Student: An arginine on one of the target's loops is hydrogen-bonded by the backbone of both antibody chains. The protein it belongs to is a cupin domain-containing protein from Ideonella sp., possibly just one domain: MSQATPAVIRFDPAPAAAPEIDHPRPERREVGDPERRTWVLYDNAAEGLATGIWECDPGQWKIEFGPREHEYFIVLDGLCRVHDAAGRVESFGPGQAVFLPPNFKGSFEVVERMRKHFVIVER

The starting antibody Fv has these heavy (HC) and light (LC) variable domains: VH: EVQLVESGGGLVQPGGSLRLSCAASGFAWIITNLDWVRQAPGKGLEWVADVEGRRLKTIYNQRFKGRFTLSVDRSKNTLYLQMNSLRAEDTAVYYCARGHGDSSIFNYWGQGTLVTVSS VL: DIQMTQSPSSLSASVGDRVTITCKASQDIERYLAWYQQKPGKAPKLLIYSASKLQTGVPSRFSGSGSGTDFTLTISSLQPEDFATYYCQQDYSRTVTFGQGTKVEIK

Computed backbone of the complex, before any changes:
């Protein structure tokens, strides 16, 4: 009995595949109507895990994480801000990392067109 | 390649129950919404319910209040529609459909499964 | 719920005809409007999204226009494979609604 050896997955800065494109829902938009571009590079639905590359044009929208939803990301380019429910605001630029915990409620703001590498877990 | 395959349709008496399945493959979980859309014979399309793949949030057409329930088994890549207290007017082809991200624009559809509610 | 009203409910046309179908929303839905084609015994097929954007693989004879409450699907030169029923659909609200459909028949 044999099992294929797992291979690493490169996060290529210029992915060959076309991204999946969406926009924030009208009821969640706060500023603009930014285009969001997602490349999922690895997905394990049974474990609720996905990782990949994300880009977004300037804008702002409400976010609300579920009780089992987690996100880590590192900013590669551009500038974002995370607004929390208490009105606190944190800014993140290239090389800075973020963890959004379960039940987080606030807003995500893209100040300058940005790119991030993300890992999402939904248990 | 995205594939959506519905099953579980059939003949049921009024007041009965059925559970529909949609086997869904070829797409990343976190960027997908999955929906049920139905069509009664000779009639138009009617949206039934949606589940958000990332957060597993569900939204229902209020016309089916309390009778229909969505659930998801991510380990089997399967969406379910539990239909209870079925009525003759629930006779329809039930389609599974995929939207992307926050969009409910259905770029992929299954072939549908027929539910017939009749004495 | 946002009501979507299509006009006409049916029409007869010949190959080569220009066909125009309209869809009216009960409130401003911006450009959150899609058009679908459905042939008998088949699932619907997405033609147009965001009011005017052509889905990949859809022939350029199909076009959409409009914003706000009034929308139009146009088939510039009807082909034999275009005899079908057409539906508009809004996704401005999370509670999606469809128009009642427009059947395009052979004259």
């Amino acid at each position: 009995m044999s099992q294929a050896t797992p291979a690493v997955i490169r996060f290529d800065p210029a992915p060959a595949a076309a991204p999946e494109i969406d926009h924030p829902r009208p009821e969640r938009r706060e500023v603009g109507d930014p285009e969001r571009r997602t490349w999922v590079l690895y997905d394990n639905a049974a474990e609720g895990l996905a990782t990949g590359i994300w880009e977004c044009d300037p804008g702002q929208w409400k976010i609300e994480f579920g009780p089992r939803e987690h996100e880590y990301f590192i900013v590669l380019d551009g500038l974002c801000r995370v607004h929390d429910a208490a009105g606190r605001v944190e800014s993140f630029g290239p090389g800075q990392a973020v963890f959004l915990p379960p039940n987080f409620k606030g807003s995500f703001e893209v100040v300058e067109r940005m790119r991030k590498h993300f890992v999402i877990v939904e248990r | 390649e995205v594939q959506l395959v519905e099953s579980g349709g059939g003949l049921v008496q009024p007041g009965g129950s059925l559970r529909l399945s949609c086997a869904a493959s070829g797409f990343a979980w976190i960027i997908t919404n999955l929906d049920w859309v139905r069509q009664a014979p000779g009639k138009g399309l009617e949206w039934v319910a949606d589940v958000e793949g990332r957060r597993l949030k569900t939204i229902y057409n209020q016309r089916f209040k309390g009778r229909f329930t969505l659930s998801v088994d991510r380990s089997k890549n399967t969406l379910y529609l539990q239909m209870n207290s079925l009525r003759a007017e629930d006779t329809a082809v039930y389609y599974c459909a995929r939207g992307h991200g926050d969009s409910s624009i259905f770029n992929y559809w299954g072939q549908g499964t027929l539910v017939t509610v009749s004495s | 719920d946002i009501q979507m009203t299509q006009s006409p409910s049916s029409l007869s046309a010949s190959v080569g005809d220009r066909v125009t179908i309209t869809c009216k929303a009960s409130q401003d839905i911006e450009r959150y409007l899609a058009w679908y084609q459905q042939k008998p015994g088949k699932a619907p097929k997405l033609l147009i999204y965001s009011a005017s954007k052509l889905q990949t693989g859809v022939p350029s004879r199909f076009s959409g226009s409009g914003s706000g409450t009034d929308f139009t699907l146009t088939i510039s030169s009807l082909q034999p494979e275009d005899f079908a029923t057409y539906y508009c659909q809004q996704d401005y609200s999370r509670t999606v609604t469809f128009g009642q459909g427009t059947k395009v028949e052979i004259k």

How should I read the variants?

Tutor: Structures and outcomes alike are computed, not measured. Each variant is compared with the parent, the best design so far. Numbering runs sequentially along each chain, and residues without HC or LC belong to the target. Your arginine is R25.

Student: What does HC R55->Y + LC Y92->F do?

Tutor: HC R55, in CDR-H2, forms a salt bridge with E69 and a hydrogen bond to the E64 backbone. LC Y92, in CDR-L3, lies against P26 and bonds to R25 through its backbone. The pair is predicted to be damaging. LC F92 keeps both contacts, while HC Y55 rests against E64, F65 and E69 without either polar link, the likelier cost.

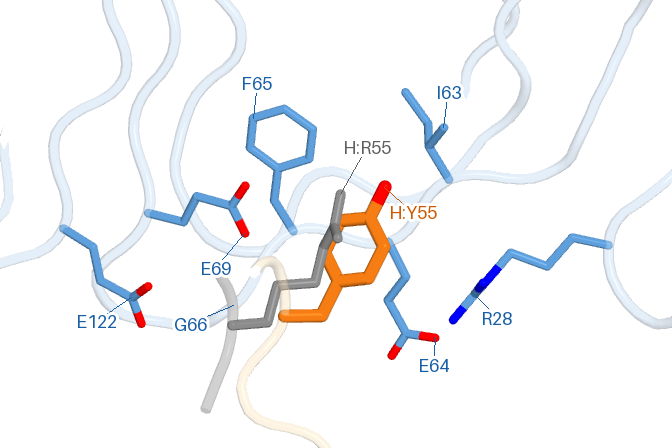
HC R55->Y near E64, F65 and E69, with the old side chain gray, the new one orange and target residues blue. The close-ups each come from a single predicted structure, whose polar contacts are dashed; the discussion ignores those that don't recur across predictions.

Student: And HC R55->K + LC Y92->Q, at the same positions?

Tutor: Starting from those same contacts, the prediction is again damaging. Lysine keeps the E69 salt bridge but misses the E64 backbone, and LC Q92 still meets R25 and P26. Charge alone may not replace arginine, though both variants also remove the LC tyrosine.

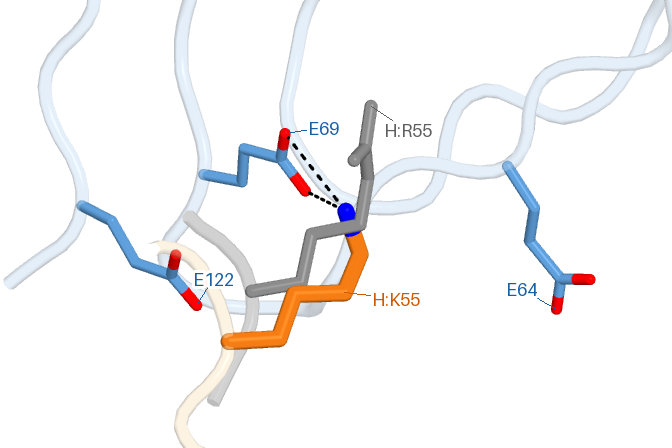
HC R55->K with E64 and E69.

Student: What about LC Y32->F?

Tutor: This CDR-L1 tyrosine sits against P26 and hydrogen-bonds to R29. Removing its hydroxyl is predicted to be tolerated, with no real change, so the parent stays. The ring still meets P26, suggesting the lost bond contributes little.

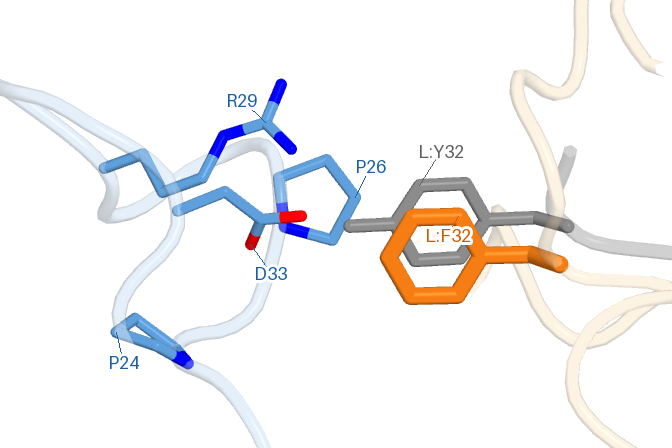
LC Y32->F with P26 and R29.

Student: How does HC I30->L fare?

Tutor: HC I30, in CDR-H1, touches A50 and I120 on the target's strands. Leucine is predicted to be advantageous and joins the parent. It keeps both contacts and adds G48, L49 and E122. Branching farther from the backbone probably fits this largely nonpolar patch better.

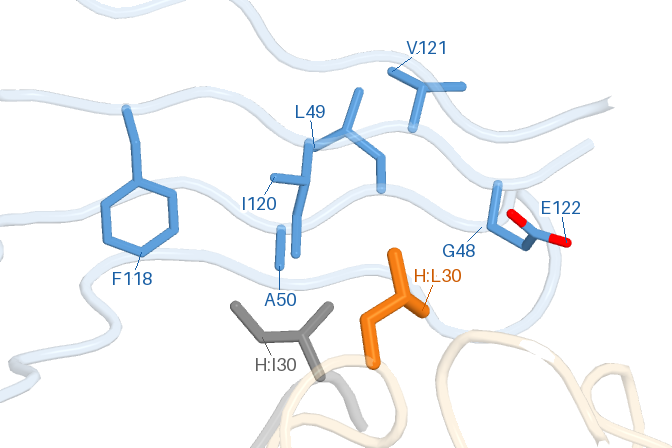
HC I30->L among G48, L49, A50, I120 and E122.

Student: What happens with HC F27->P + HC D102->T?

Tutor: HC F27 only grazes D43. HC D102, in CDR-H3, forms salt bridges with R28 and R36, and backbone hydrogen bonds with D22 and R25. This variant is predicted to be damaging. Threonine retains only the D22 bond, so leaving two arginines without their acid is a plausible cause. Proline still grazes D43, but could also disturb CDR-H1.

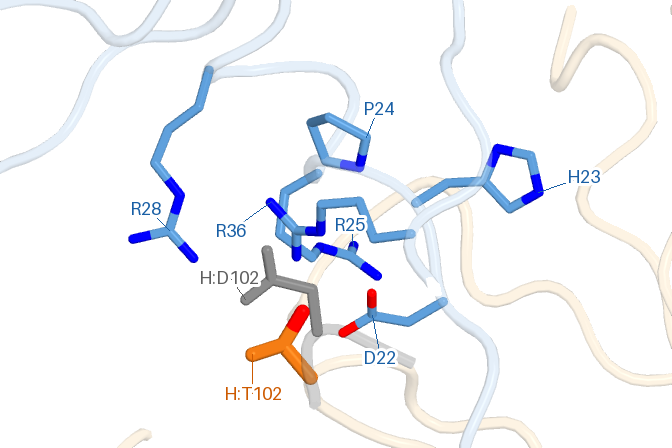
HC D102->T with D22, R25, R28 and R36.

Student: And HC H100->F + LC T95->R?

Tutor: HC H100, in CDR-H3, hydrogen-bonds to E20 and lies against it and D22. LC T95 has no lasting target contact. The combination is predicted to be advantageous, and both substitutions carry forward. Phenylalanine gives up the hydrogen bond but reaches T38 and V40, probably covering more nonpolar surface. LC R95 also stays clear of the target, though this comparison cannot separate the two.

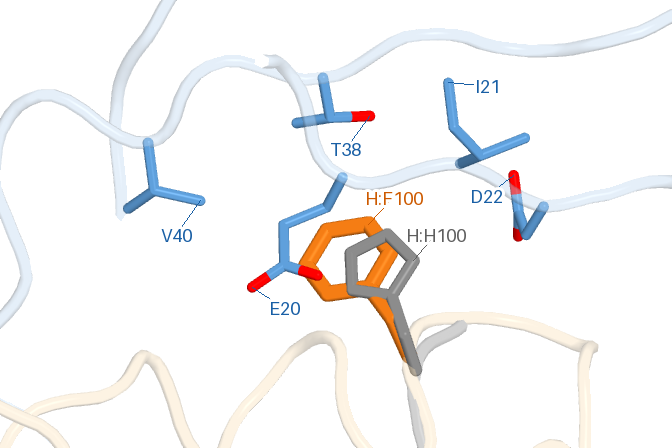
HC H100->F with E20, D22, T38 and V40.

Student: What does HC S104->N change?

Tutor: This CDR-H3 serine just brushes R25. The substitution is predicted to be tolerated, without gain, and is not kept. Asparagine's contact is equally faint, as might be expected at the interface's edge.

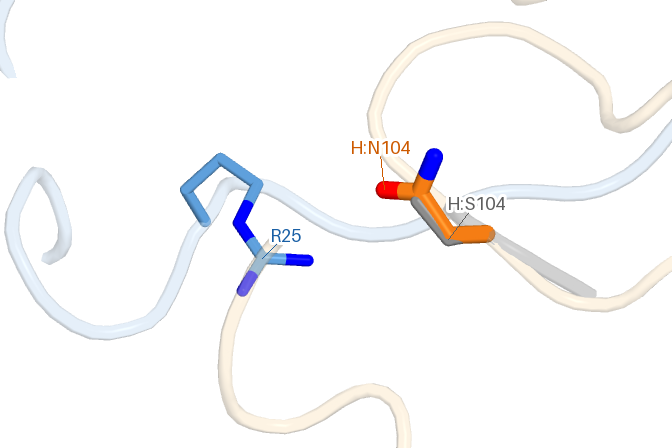
HC S104->N near R25.

Student: How about HC W29->F + HC R54->L?

Tutor: HC W29 rests on A45, while HC R54 contacts I120 and forms a salt bridge with E69. The predicted effect is neutral: both are tolerated together, and the parent stands. HC F29 keeps A45 and adds a backbone hydrogen bond to D43. HC L54 lies against E69, I120 and E122. These contacts may offset the lost salt bridge.

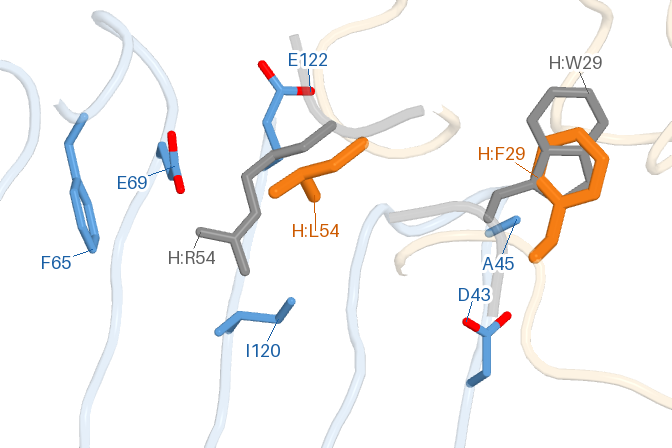
HC R54->L + HC W29->F with D43, A45, E69, I120 and E122.

Student: And HC R98->L + HC Y108->H?

Tutor: At the base of CDR-H3, HC R98 forms a salt bridge with E20, which HC Y108 scarcely reaches. Replacing them is predicted to be tolerated, leaving the parent in place. Neither new residue holds a target contact, so that salt bridge appears dispensable.

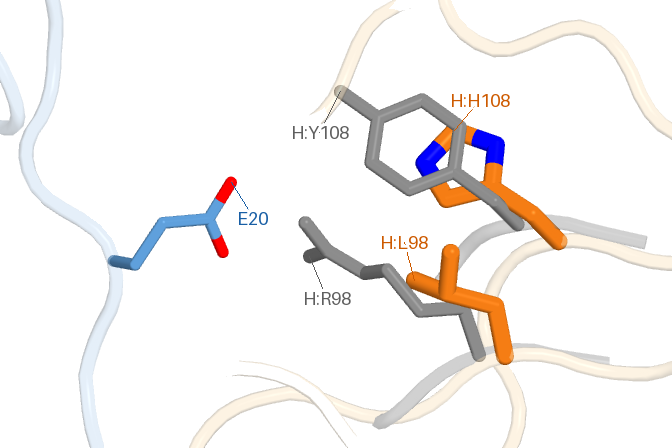
HC R98->L + HC Y108->H near E20.

Student: What comes of HC I31->L + HC G53->V?

Tutor: In this parent, HC I31 only skims V40 and I120, and HC G53 makes no consistent contact. Predicted to be advantageous, this variant becomes the parent. HC L31 settles against A50 and F118, and the backbones of HC W29 and HC L30 now hydrogen-bond to D43. CDR-H1 seems better seated. HC V53 stays off the target but might shape CDR-H2, so neither substitution gets sole credit.

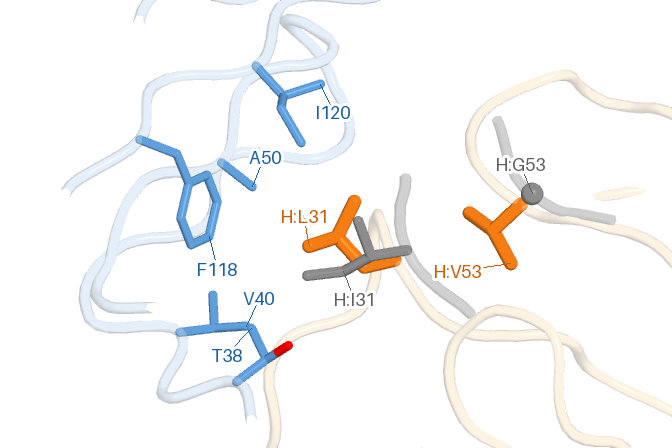
HC I31->L + HC G53->V with V40, A50, F118 and I120.

Student: What about LC R94->E?

Tutor: This CDR-L3 arginine lies against R25. The charge reversal is predicted to be tolerated, with no net effect, and is not adopted. Glutamate loses that contact and sits near the like-charged E27. Neither charge finds a salt bridge, which may explain the indifference.

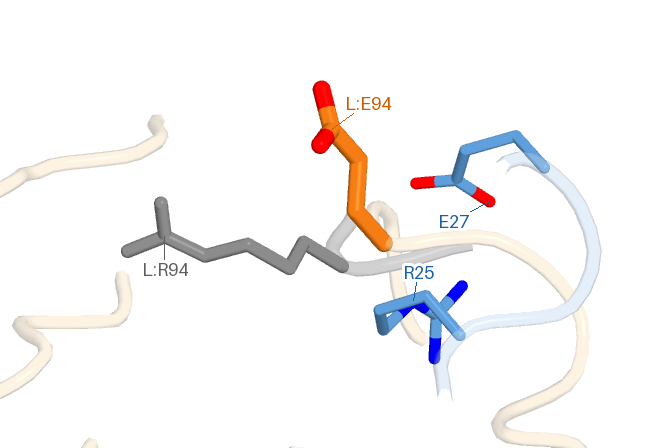
LC R94->E with R25 and E27.

Student: And HC F100->H?

Tutor: The phenylalanine spans E20, D22, T38 and V40. Restoring histidine is predicted to be strongly damaging. It regains the E20 hydrogen bond and touches I21, but leaves T38 and V40, and HC S103 loses its contacts with D22 and H23. Because LC R95 remains, this isolates HC position 100: nonpolar coverage seems worth more than the hydrogen bond.

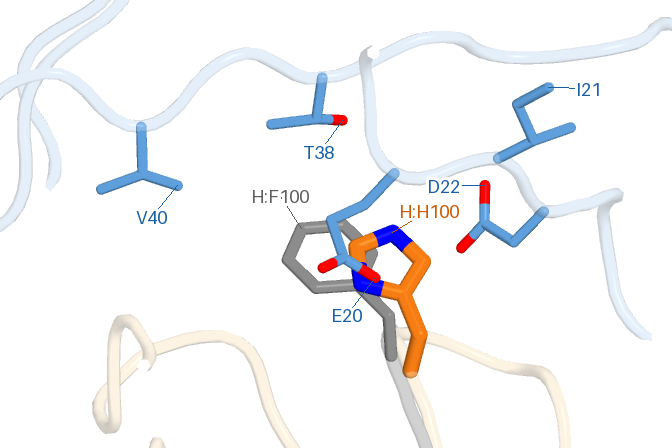
HC F100->H with E20, I21, D22, T38 and V40.

Student: How does HC A28->E + HC L30->Y turn out?

Tutor: HC A28 touches V40 and D43. HC L30 nestles against G48, L49 and A50, with its backbone bonded to D43. The prediction for this pair is damaging. Tyrosine meets A50 and I120 but loses G48, L49 and the backbone bond, perhaps through its bulk. HC E28 keeps alanine's contacts, yet brings an acid beside D43, so either could be responsible.

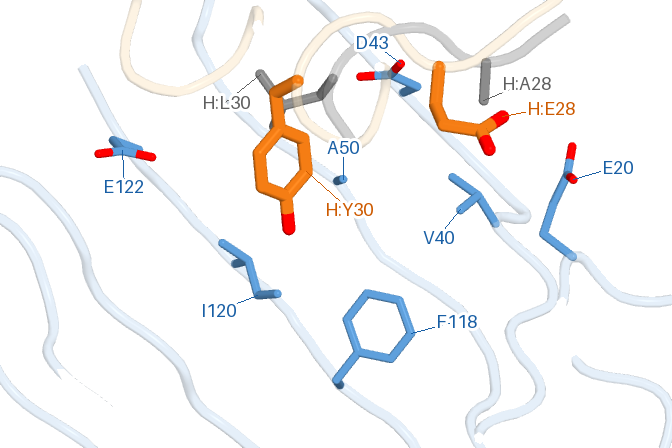
HC L30->Y + HC A28->E with V40, D43, A50 and I120.

Student: And HC L30->D + HC R98->I?

Tutor: The leucine holds the patch just described, and the arginine pairs with E20. Replacing both is predicted to be severely damaging. HC D30 retains only G48, neighboring HC L31 loses A50, and HC I98 has no stable contact. Since losing HC R98 is tolerated in an earlier variant, the likelier cause is a charge on the nonpolar patch.

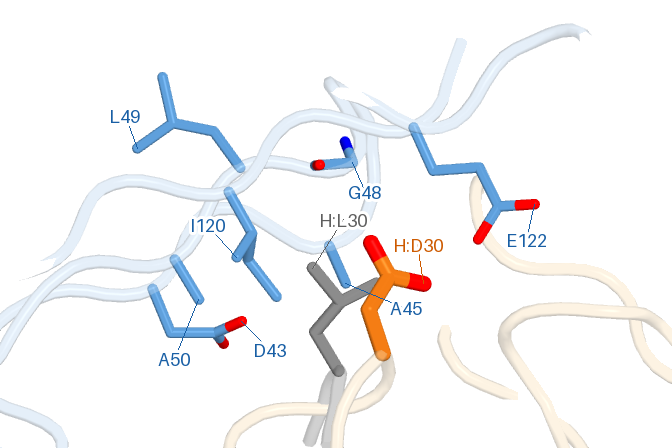
HC L30->D with D43, G48, L49 and A50.

Student: What does HC F100->R do?

Tutor: It replaces the ring lying across E20, D22, T38 and V40, and is predicted to be heavily damaging. Despite the nearby acids, arginine forms no salt bridge and only grazes E20 and I21. Like histidine, it leaves T38 and V40, and HC S103 again loses its contacts. A nonpolar ring probably helps position the whole loop.

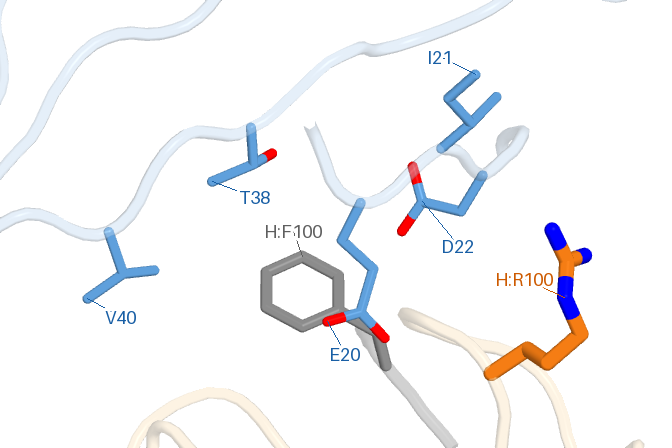
HC F100->R with E20, I21, D22, T38 and V40.

Student: Which design is best overall?

Tutor: The one carrying HC I30->L + HC I31->L + HC G53->V + HC H100->F + LC T95->R. It is predicted to be far better than the start, with a confidently modelled interface: VH: EVQLVESGGGLVQPGGSLRLSCAASGFAWLLTNLDWVRQAPGKGLEWVADVEVRRLKTIYNQRFKGRFTLSVDRSKNTLYLQMNSLRAEDTAVYYCARGFGDSSIFNYWGQGTLVTVSS VL: DIQMTQSPSSLSASVGDRVTITCKASQDIERYLAWYQQKPGKAPKLLIYSASKLQTGVPSRFSGSGSGTDFTLTISSLQPEDFATYYCQQDYSRRVTFGQGTKVEIK

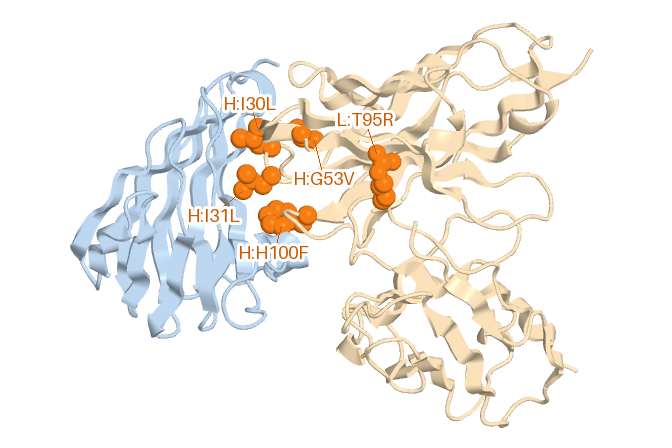
The final complex, with the target pale blue, the binder pale orange and side chains that differ from the start as orange spheres.

Student: So what does this target want from a binder?

Tutor: The predictions favor nonpolar side chains on its strands: phenylalanine at HC 100 over T38 and V40, and leucine at HC 30 against G48, L49 and A50. With less certainty, because they change only alongside other positions, they favor leucine at HC 31 by F118, aspartate at HC 102 between R28 and R36, and arginine at HC 55 beside E69.

There appears to be more freedom at HC 29, 54, 98, 104 and 108, at LC 94, and in the hydroxyl of LC Y32. The predictions argue against histidine or arginine at HC 100, and probably against an acid or a bulky ring at HC 30. Even among this target's many charges, they favor covering the nonpolar surface over trading it for a polar contact.